# Side-chain swaps in a minibinder against a bacterial four-helix bundle protein

The target is a bacterial four-helix bundle protein.

Target sequence: MQLVKAVYQMTSAFPAEERYGLAQQMRRAAVSIPSNIAEGAGRNGVKEFLNFIGISRGSLAELETQLQLSVMLGFAAPDHPAFELANSTGKLLTGLHRKLSTT

Starting binder: SEEERLRRAQRRRIERVARRFLARNGIPLNEDFIMIVTAQLLGPGQFRNSLKMTDEEIMEVMREIRDN

In silico complex, binder last:
């Protein structure tokens, strides 16, 4: 939830022509992370949960690339809170995946 | 339903325990951490077990997730 807020705040400052480009893609990737965690948690089995956690980790990798691109293109500052929040979320998703895998 | 009420009550308890864990460890409030540990403890095959756990046992799970 904090990561999603940070991404929406960051992308609100992007050039207007990026509203349907990079900004939209970043927002979609950010929202996908908690959405897939919630969907996996609502499933009947741990294997299904792990599959959805995998999808969330993929969306985070996509978002991390897009965060780097936004800095390279001059749309965002490299010290924006979204960078640390993305890193922290990645460590938490790895911990969750590991915990579920070891039962 | 009664099970839905029990899940909501257990969610509130887990969220309180998570906030206590963060405070004890000097960690600022982190909504993403709370979401992730709640999903683990209420997720498939875990909900009924979480009802039997003490707050200390719940915090141990949170430590394991954070330390990875």
């Amino acid at each position: 939830m904090q990561l999603v807020k940070a991404v929406y705040q960051m992308t609100s400052a992007f050039p207007a022509e990026e509203r349907y480009g990079l900004a939209q893609q970043m927002r979609r990737a950010a929202v996908s992370i908690p959405s897939n965690i919630a969907e996996g948690a609502g499933r009947n089995g741990v294997k299904e949960f792990l599959n959805f956690i995998g999808i969330s980790r993929g969306s985070l990798a996509e978002l991390e690339t897009q965060l780097q691109l936004s800095v390279m293109l001059g749309f965002a500052a490299p010290d924006h809170p979204a960078f640390e929040l993305a890193n922290s979320t990645g460590k938490l998703l790895t911990g969750l995946h590991r915990k579920l895998s070891t039962t | 339903s009664e099970e839905e009420r029990l899940r909501r009550a257990q969610r509130r308890r887990i969220e309180r325990v998570a906030r206590r864990f963060l405070a004890r460890n000097g960690i600022p409030l982190n909504e993403d951490f709370i979401m992730i540990v709640t999903a683990q403890l209420l997720g498939p095959g875990q909900f009924r077990n979480s009802l039997k756990m003490t707050d200390e046992e719940i915090m141990e799970v949170m430590r394991e997730i954070r330390d990875n």

All structures and binding outcomes here are computational estimates, and none has been measured.

## 1. What does N68E do at the binder's tail?

Result: Predicted affinity is about the same. The starting binder has no reliably modelled position on the target, whereas this variant does, with Glu68 lying against target Gly95 and forming a salt bridge to Arg98. The charge pairing brings no clear gain, so the starting binder remains the parent sequence.

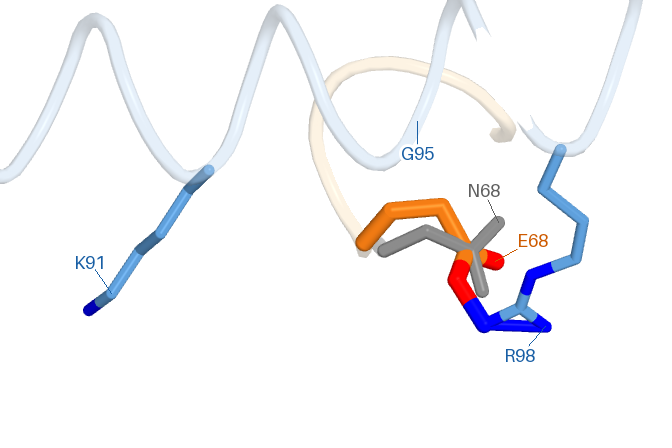
N68E beside target Lys91, Gly95 and Arg98, with the old side chain gray, the new one orange and target residues blue. Only one of the repeated predictions is pictured each time, with dashes for its possible hydrogen bonds; the text goes by what most predictions agree on, which may be fewer bonds.

## 2. How does I36F fare in the binder's second helix?

Result: The swap is computed to be unfavorable and is dropped. An aromatic ring replaces a branched aliphatic side chain, but neither version docks convincingly, so contacts cannot explain the decline.

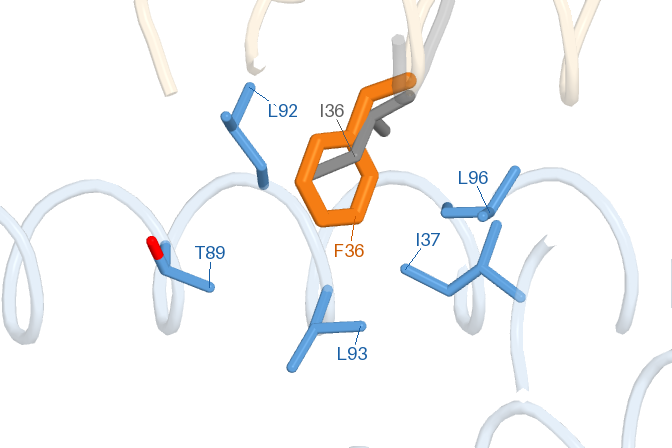
I36F with target Ile37, Thr89, Leu92, Leu93 and Leu96.

## 3. What happens when D32T removes a charge?

Result: D32T is predicted to weaken binding, so the binder keeps Asp32. Threonine offers a hydroxyl in place of a carboxylate in the second helix. With placement uncertain before and after, no specific lost interaction can be identified.

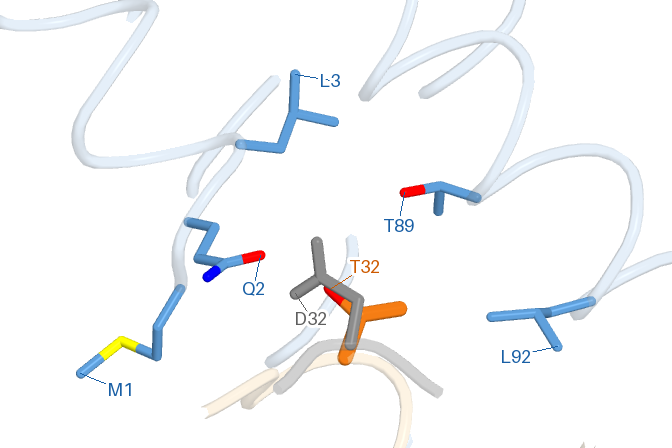
D32T with target Met1, Gln2, Leu3, Thr89 and Leu92.

## 4. What does A39V change?

Result: Predicted affinity is lower, and the parent sequence stands. Valine generally suits helices less well than alanine, which might matter in the binder's second helix, but there is no dependable complex to check this against.

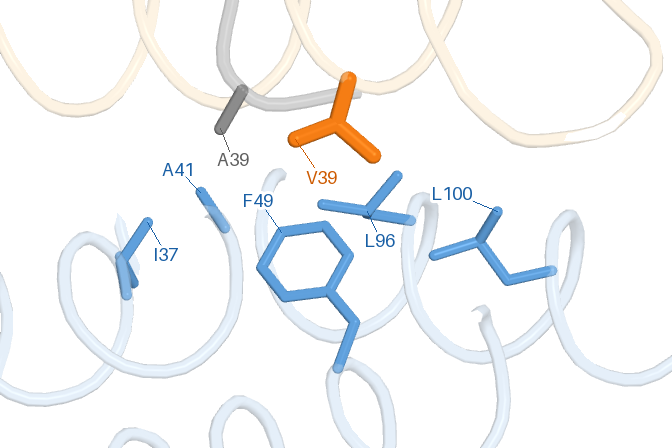
A39V with target Ile37, Ala41, Phe49, Leu96 and Leu100.

## 5. How do E31L and I36K act together?

Result: The pair is predicted to impair binding and is set aside. The second helix loses an acid at one position and gains a base at another. Docking stays unresolved, and the two effects cannot be separated.

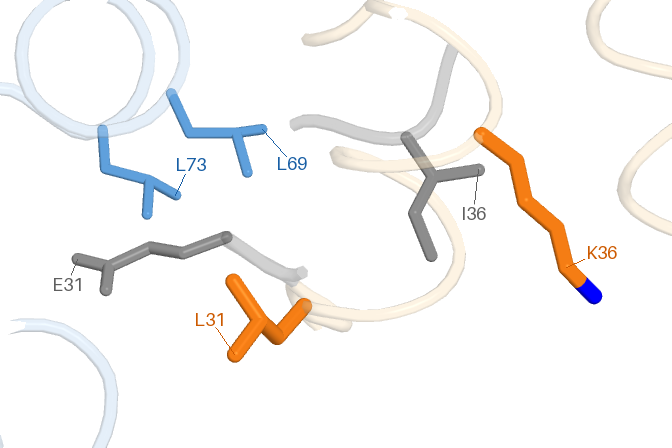
E31L and I36K with target Leu69 and Leu73, the old binder overlaid on the new pose.

## 6. What comes of M35F?

Result: M35F is predicted to strengthen binding. The binder now takes a defined position, with Phe35 in its second helix resting against target Met1, Pro34 and Ile37. A rigid ring plausibly suits this nonpolar patch and helps settle the helix. This variant becomes the parent sequence.

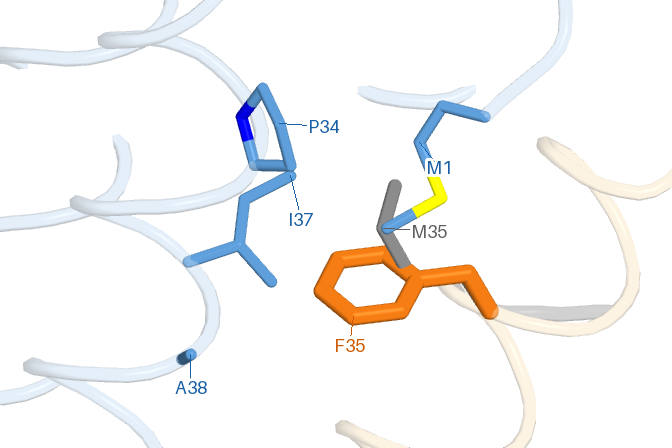
M35F with target Met1, Pro34, Ile37 and Ala38.

## 7. What if I36T introduces a hydroxyl?

Result: Predicted affinity is far lower. In the parent sequence, Ile36 nestles against target Leu92 and Leu96; with threonine, the binder can no longer be placed reliably. A smaller, polar side chain probably covers these leucines poorly, so isoleucine stays.

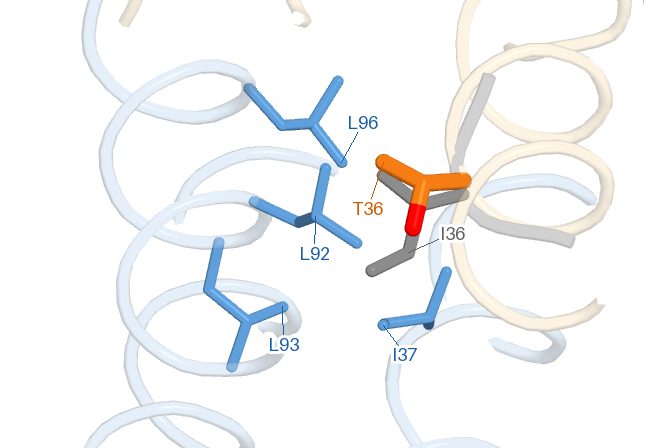
I36T with target Ile37, Leu92, Leu93 and Leu96.

## 8. How does Q40Y affect the interface?

Result: The swap is computed to be strongly favorable. Gln40, in the binder's second helix, already meets target Leu96 and Lys99. Tyrosine keeps both and also reaches Leu100. Its flat ring likely offers more nonpolar surface to the leucines and the lysine's hydrocarbon stem. The parent sequence now carries M35F and Q40Y.

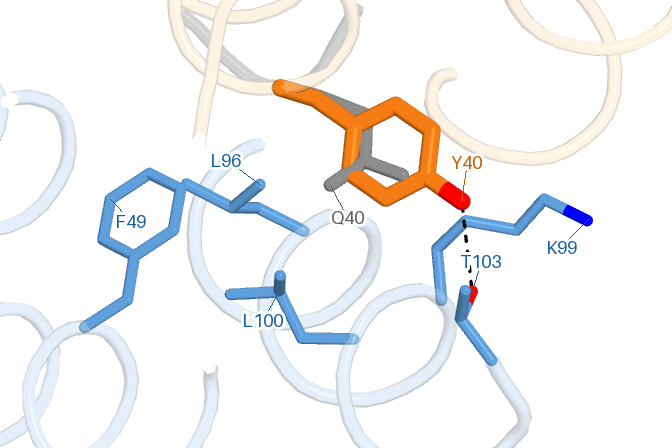
Q40Y with target Phe49, Leu96, Lys99, Leu100 and Thr103.

## 9. What follows from Y40V with P44R?

Result: Together they are predicted to weaken binding greatly, and neither is kept. Besides removing the tyrosine ring, the variant replaces binder Pro44, a loop residue fitted against target Ala41, Asn44, Gly45, Val46 and Phe49. The modelled binding position becomes uncertain, and either swap could be responsible.

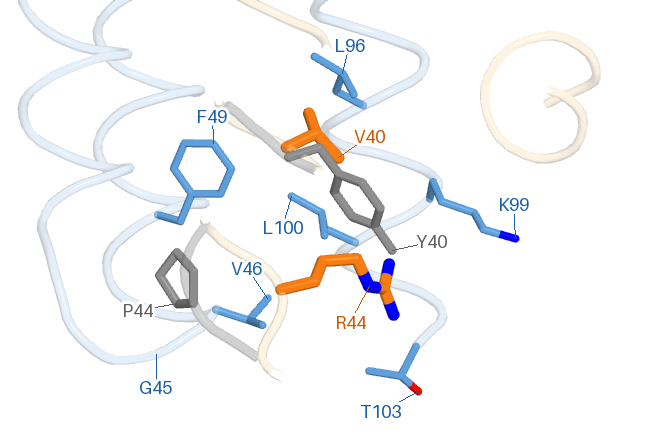
P44R and Y40V with target Gly45, Val46, Phe49, Leu96, Lys99, Leu100 and Thr103.

## 10. What does the larger ring of Y40W do?

Result: Y40W is computed to be highly unfavorable. Tryptophan still touches target Leu96, Lys99 and Leu100, but other contacts disappear: binder Ile36 with target Leu96, binder Ile65 with target Lys99, and the backbone hydrogen bond from binder Asn68 to target Arg98. The extra bulk may nudge the binder out of register. Tyr40 is retained.

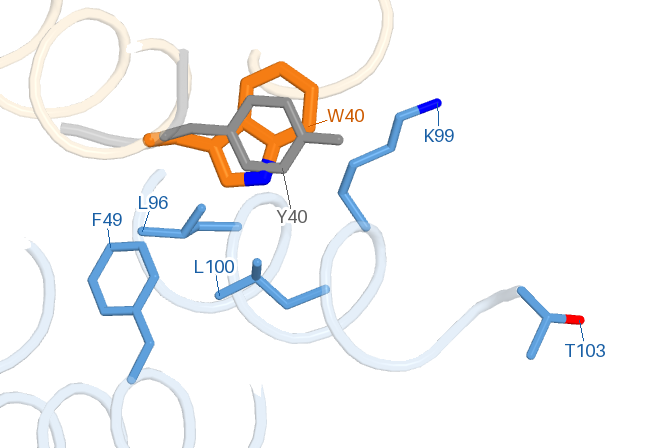
Y40W with target Phe49, Leu96, Lys99, Leu100 and Thr103.

## 11. How does F35W compare with the parent sequence?

Result: Its predicted affinity is much lower, so Phe35 stays. Tryptophan keeps target Met1, Pro34 and Ile37 and adds Ala38. However, binder Glu31 loses its backbone hydrogen bond to target Gln2 and its salt bridge to Lys5, while binder Asp32 loses its hydrogen bond to the target's Leu3 backbone. The added packing seems to cost the polar anchors one helical turn away.

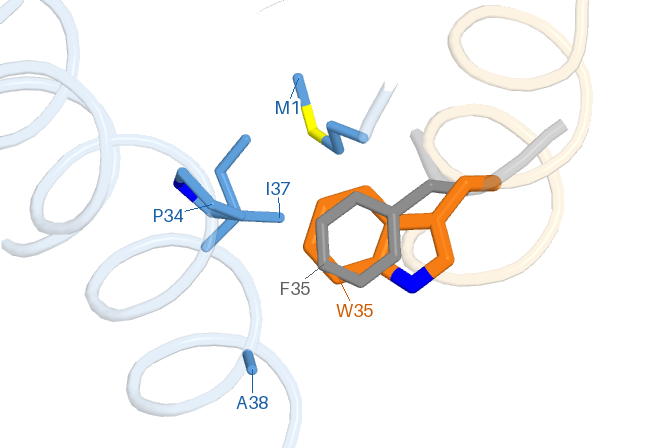
F35W with target Met1, Pro34, Ile37 and Ala38.

## 12. What is the effect of N68R?

Result: N68R is predicted to impair binding severely and is discarded. Binder Asn68 hydrogen-bonds to the target's Lys91 backbone, touches Thr94 and bonds to Arg98 through its own backbone. With arginine, no trustworthy complex emerges. Repulsion from target Lys91 and Arg98 is a reasonable inference, consistent with glutamate being tolerated here in the starting binder.

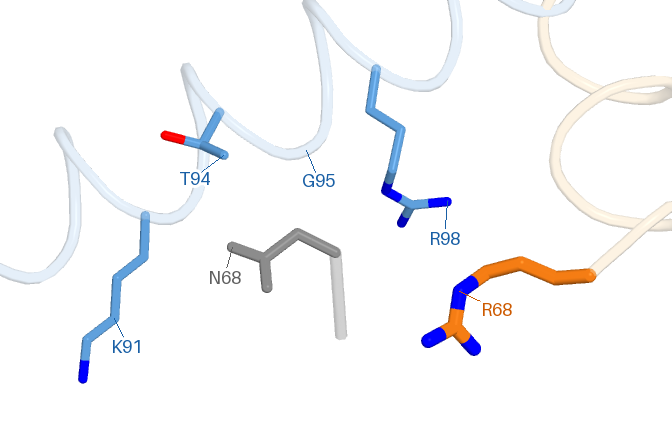
N68R overlaid on the earlier design's pose, with target Lys91, Thr94, Gly95 and Arg98.

## 13. What if F35L and Y40I replace two aromatic rings?

Result: The combination is computed to be very unfavorable, leaving the parent sequence unchanged. Binder Phe35 had covered the patch around target Pro34, and binder Tyr40 the one around Leu100; the variant has no well-defined placement. Being hydrophobic is apparently not enough, though neither swap is tested alone.

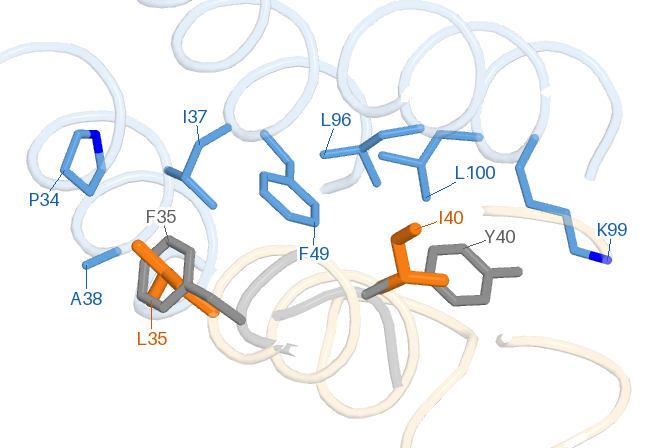
F35L and Y40I with target Pro34, Ile37, Ala38, Phe49, Leu96, Lys99 and Leu100.

## 14. How does L6E fare in the binder's first helix?

Result: Predicted affinity is essentially unchanged, and the swap is not carried forward. Neither leucine nor glutamate makes a persistent target contact here, which probably explains why such different chemistry matters so little.

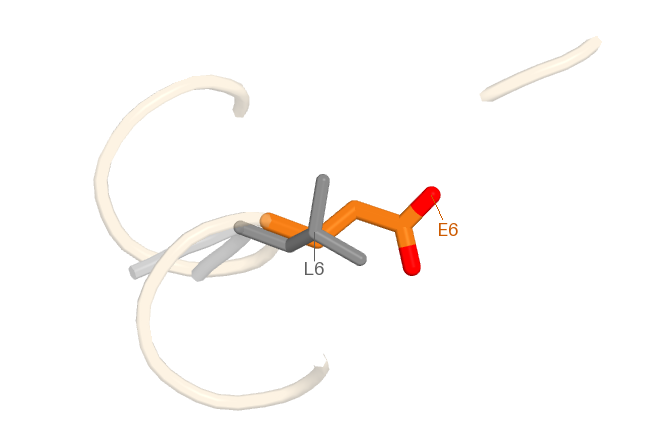
L6E, with no target residue close enough to draw.

## 15. What does P44Y do in the loop?

Result: This swap is predicted to weaken binding sharply. Binder Pro44 sits against target Ala41, Phe49 and the turn from Asn44 to Val46, whereas tyrosine leaves the docking in doubt. Proline's compact ring and restricted backbone may shape the loop to this surface. It stays in the parent sequence.

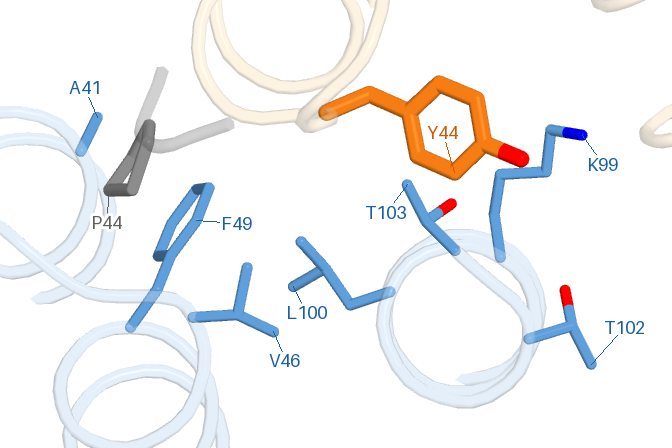
P44Y overlaid on the earlier design's pose, with target Ala41, Val46, Phe49, Lys99, Leu100, Thr102 and Thr103.

## 16. What happens with F35M and R66Y?

Result: The pair is predicted to improve binding. The restored Met35 keeps target Pro34 and Ile37 but gives up Met1. In the binder's fourth helix, Tyr66 only grazes target Leu92, as arginine did. Binder Asn30 gains a hydrogen bond to target Ser88, while binder Glu31 and Asp32 lose packing against target Gln2 and Met1, respectively.

These mixed changes do not clearly explain the gain, and neither swap can be credited alone. Both enter the parent sequence.

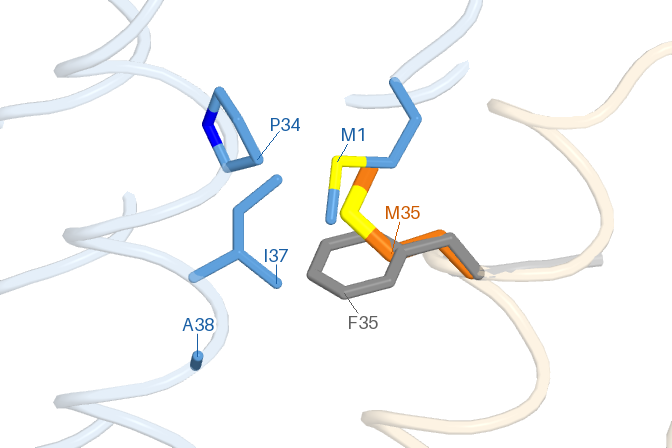
F35M with target Met1, Pro34, Ile37 and Ala38.

## 17. How do I36Y and G43T change the fit?

Result: Predicted affinity is far lower, and both swaps are dropped. Tyr36 keeps isoleucine's contacts with target Ile37, Leu92 and Leu96 and adds Pro34 and Leu93. In the binder's loop, Thr43 presses on target Ala41 and Phe49, where glycine only brushed Ala41.

Elsewhere, binder Ile65 gains target Leu96, binder Met35 trades target Ile37 for Met1, and binder Pro44 loses target Ala41 and Gly45. The added bulk may disturb the existing fit despite touching more of the target.

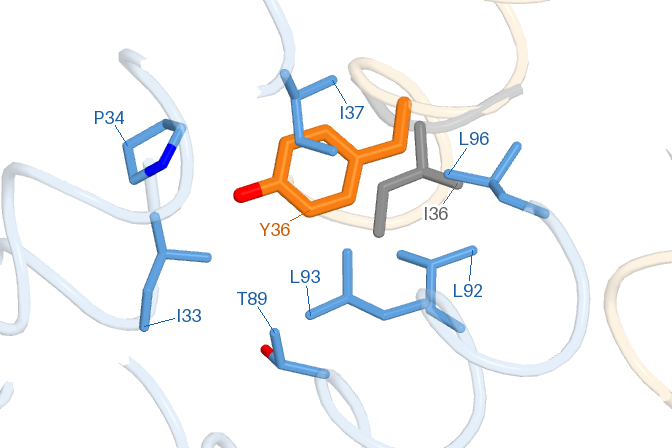
I36Y with target Ile33, Pro34, Ile37, Thr89, Leu92, Leu93 and Leu96.

## 18. What does I65D do in the fourth helix?

Result: I65D is computed to be strongly unfavorable and is rejected. Binder Ile65 lies against target Gly95 and Lys99. Aspartate could in principle pair with that lysine, but the variant finds no reliable position, suggesting that this spot needs nonpolar cover.

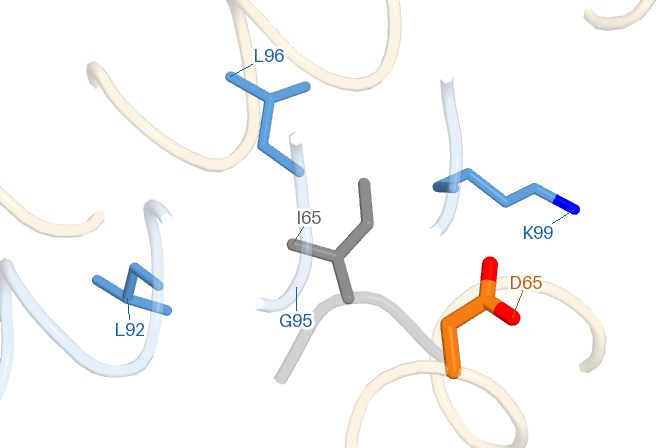
I65D overlaid on the earlier design's pose, with target Leu92, Gly95, Leu96 and Lys99.

## What this target wants from a binder

The best design is variant 16, which differs from the start by Q40Y and R66Y and has far higher predicted affinity.

Final sequence: SEEERLRRAQRRRIERVARRFLARNGIPLNEDFIMIVTAYLLGPGQFRNSLKMTDEEIMEVMREIYDN

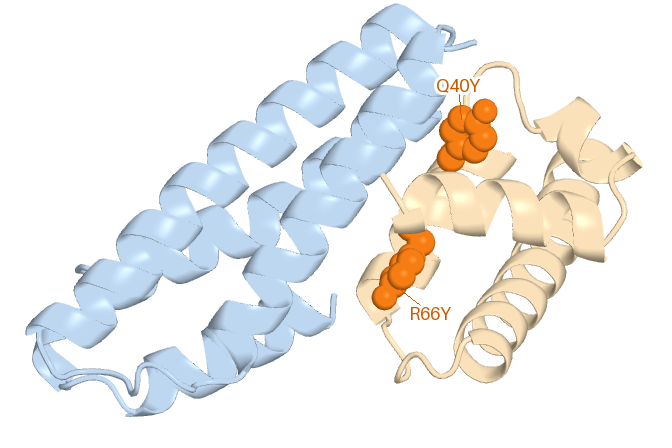
The final complex, with the target pale blue, the binder pale orange and side chains that differ from the start as orange spheres.

The predictions favor a closely sized hydrophobic core. Binder Tyr40, the clearest single gain, covers target Leu96, Lys99 and Leu100. Binder Ile36 supplies an aliphatic side chain for target Ile37, Leu92 and Leu96, with binder Phe33 also meeting Leu92. Binder position 35 takes methionine or phenylalanine against target Pro34 and Ile37, and the binder's compact Pro44 and nonpolar Ile65 extend the packing.

Polar contacts border this core in the model. Binder Glu31 and Asp32 hold the target's N-terminal residues, binder Asn30 bonds to target Ser88, binder Glu64 pairs with target Lys99, and binder Asn68 links target Lys91 and Arg98.

On the binder, the predictions argue against tryptophan at 35 or 40, polar or aromatic replacements at 36, bulky replacements for Pro44, aspartate at 65 and arginine at 68. They favor added packing that leaves the neighboring anchors in place.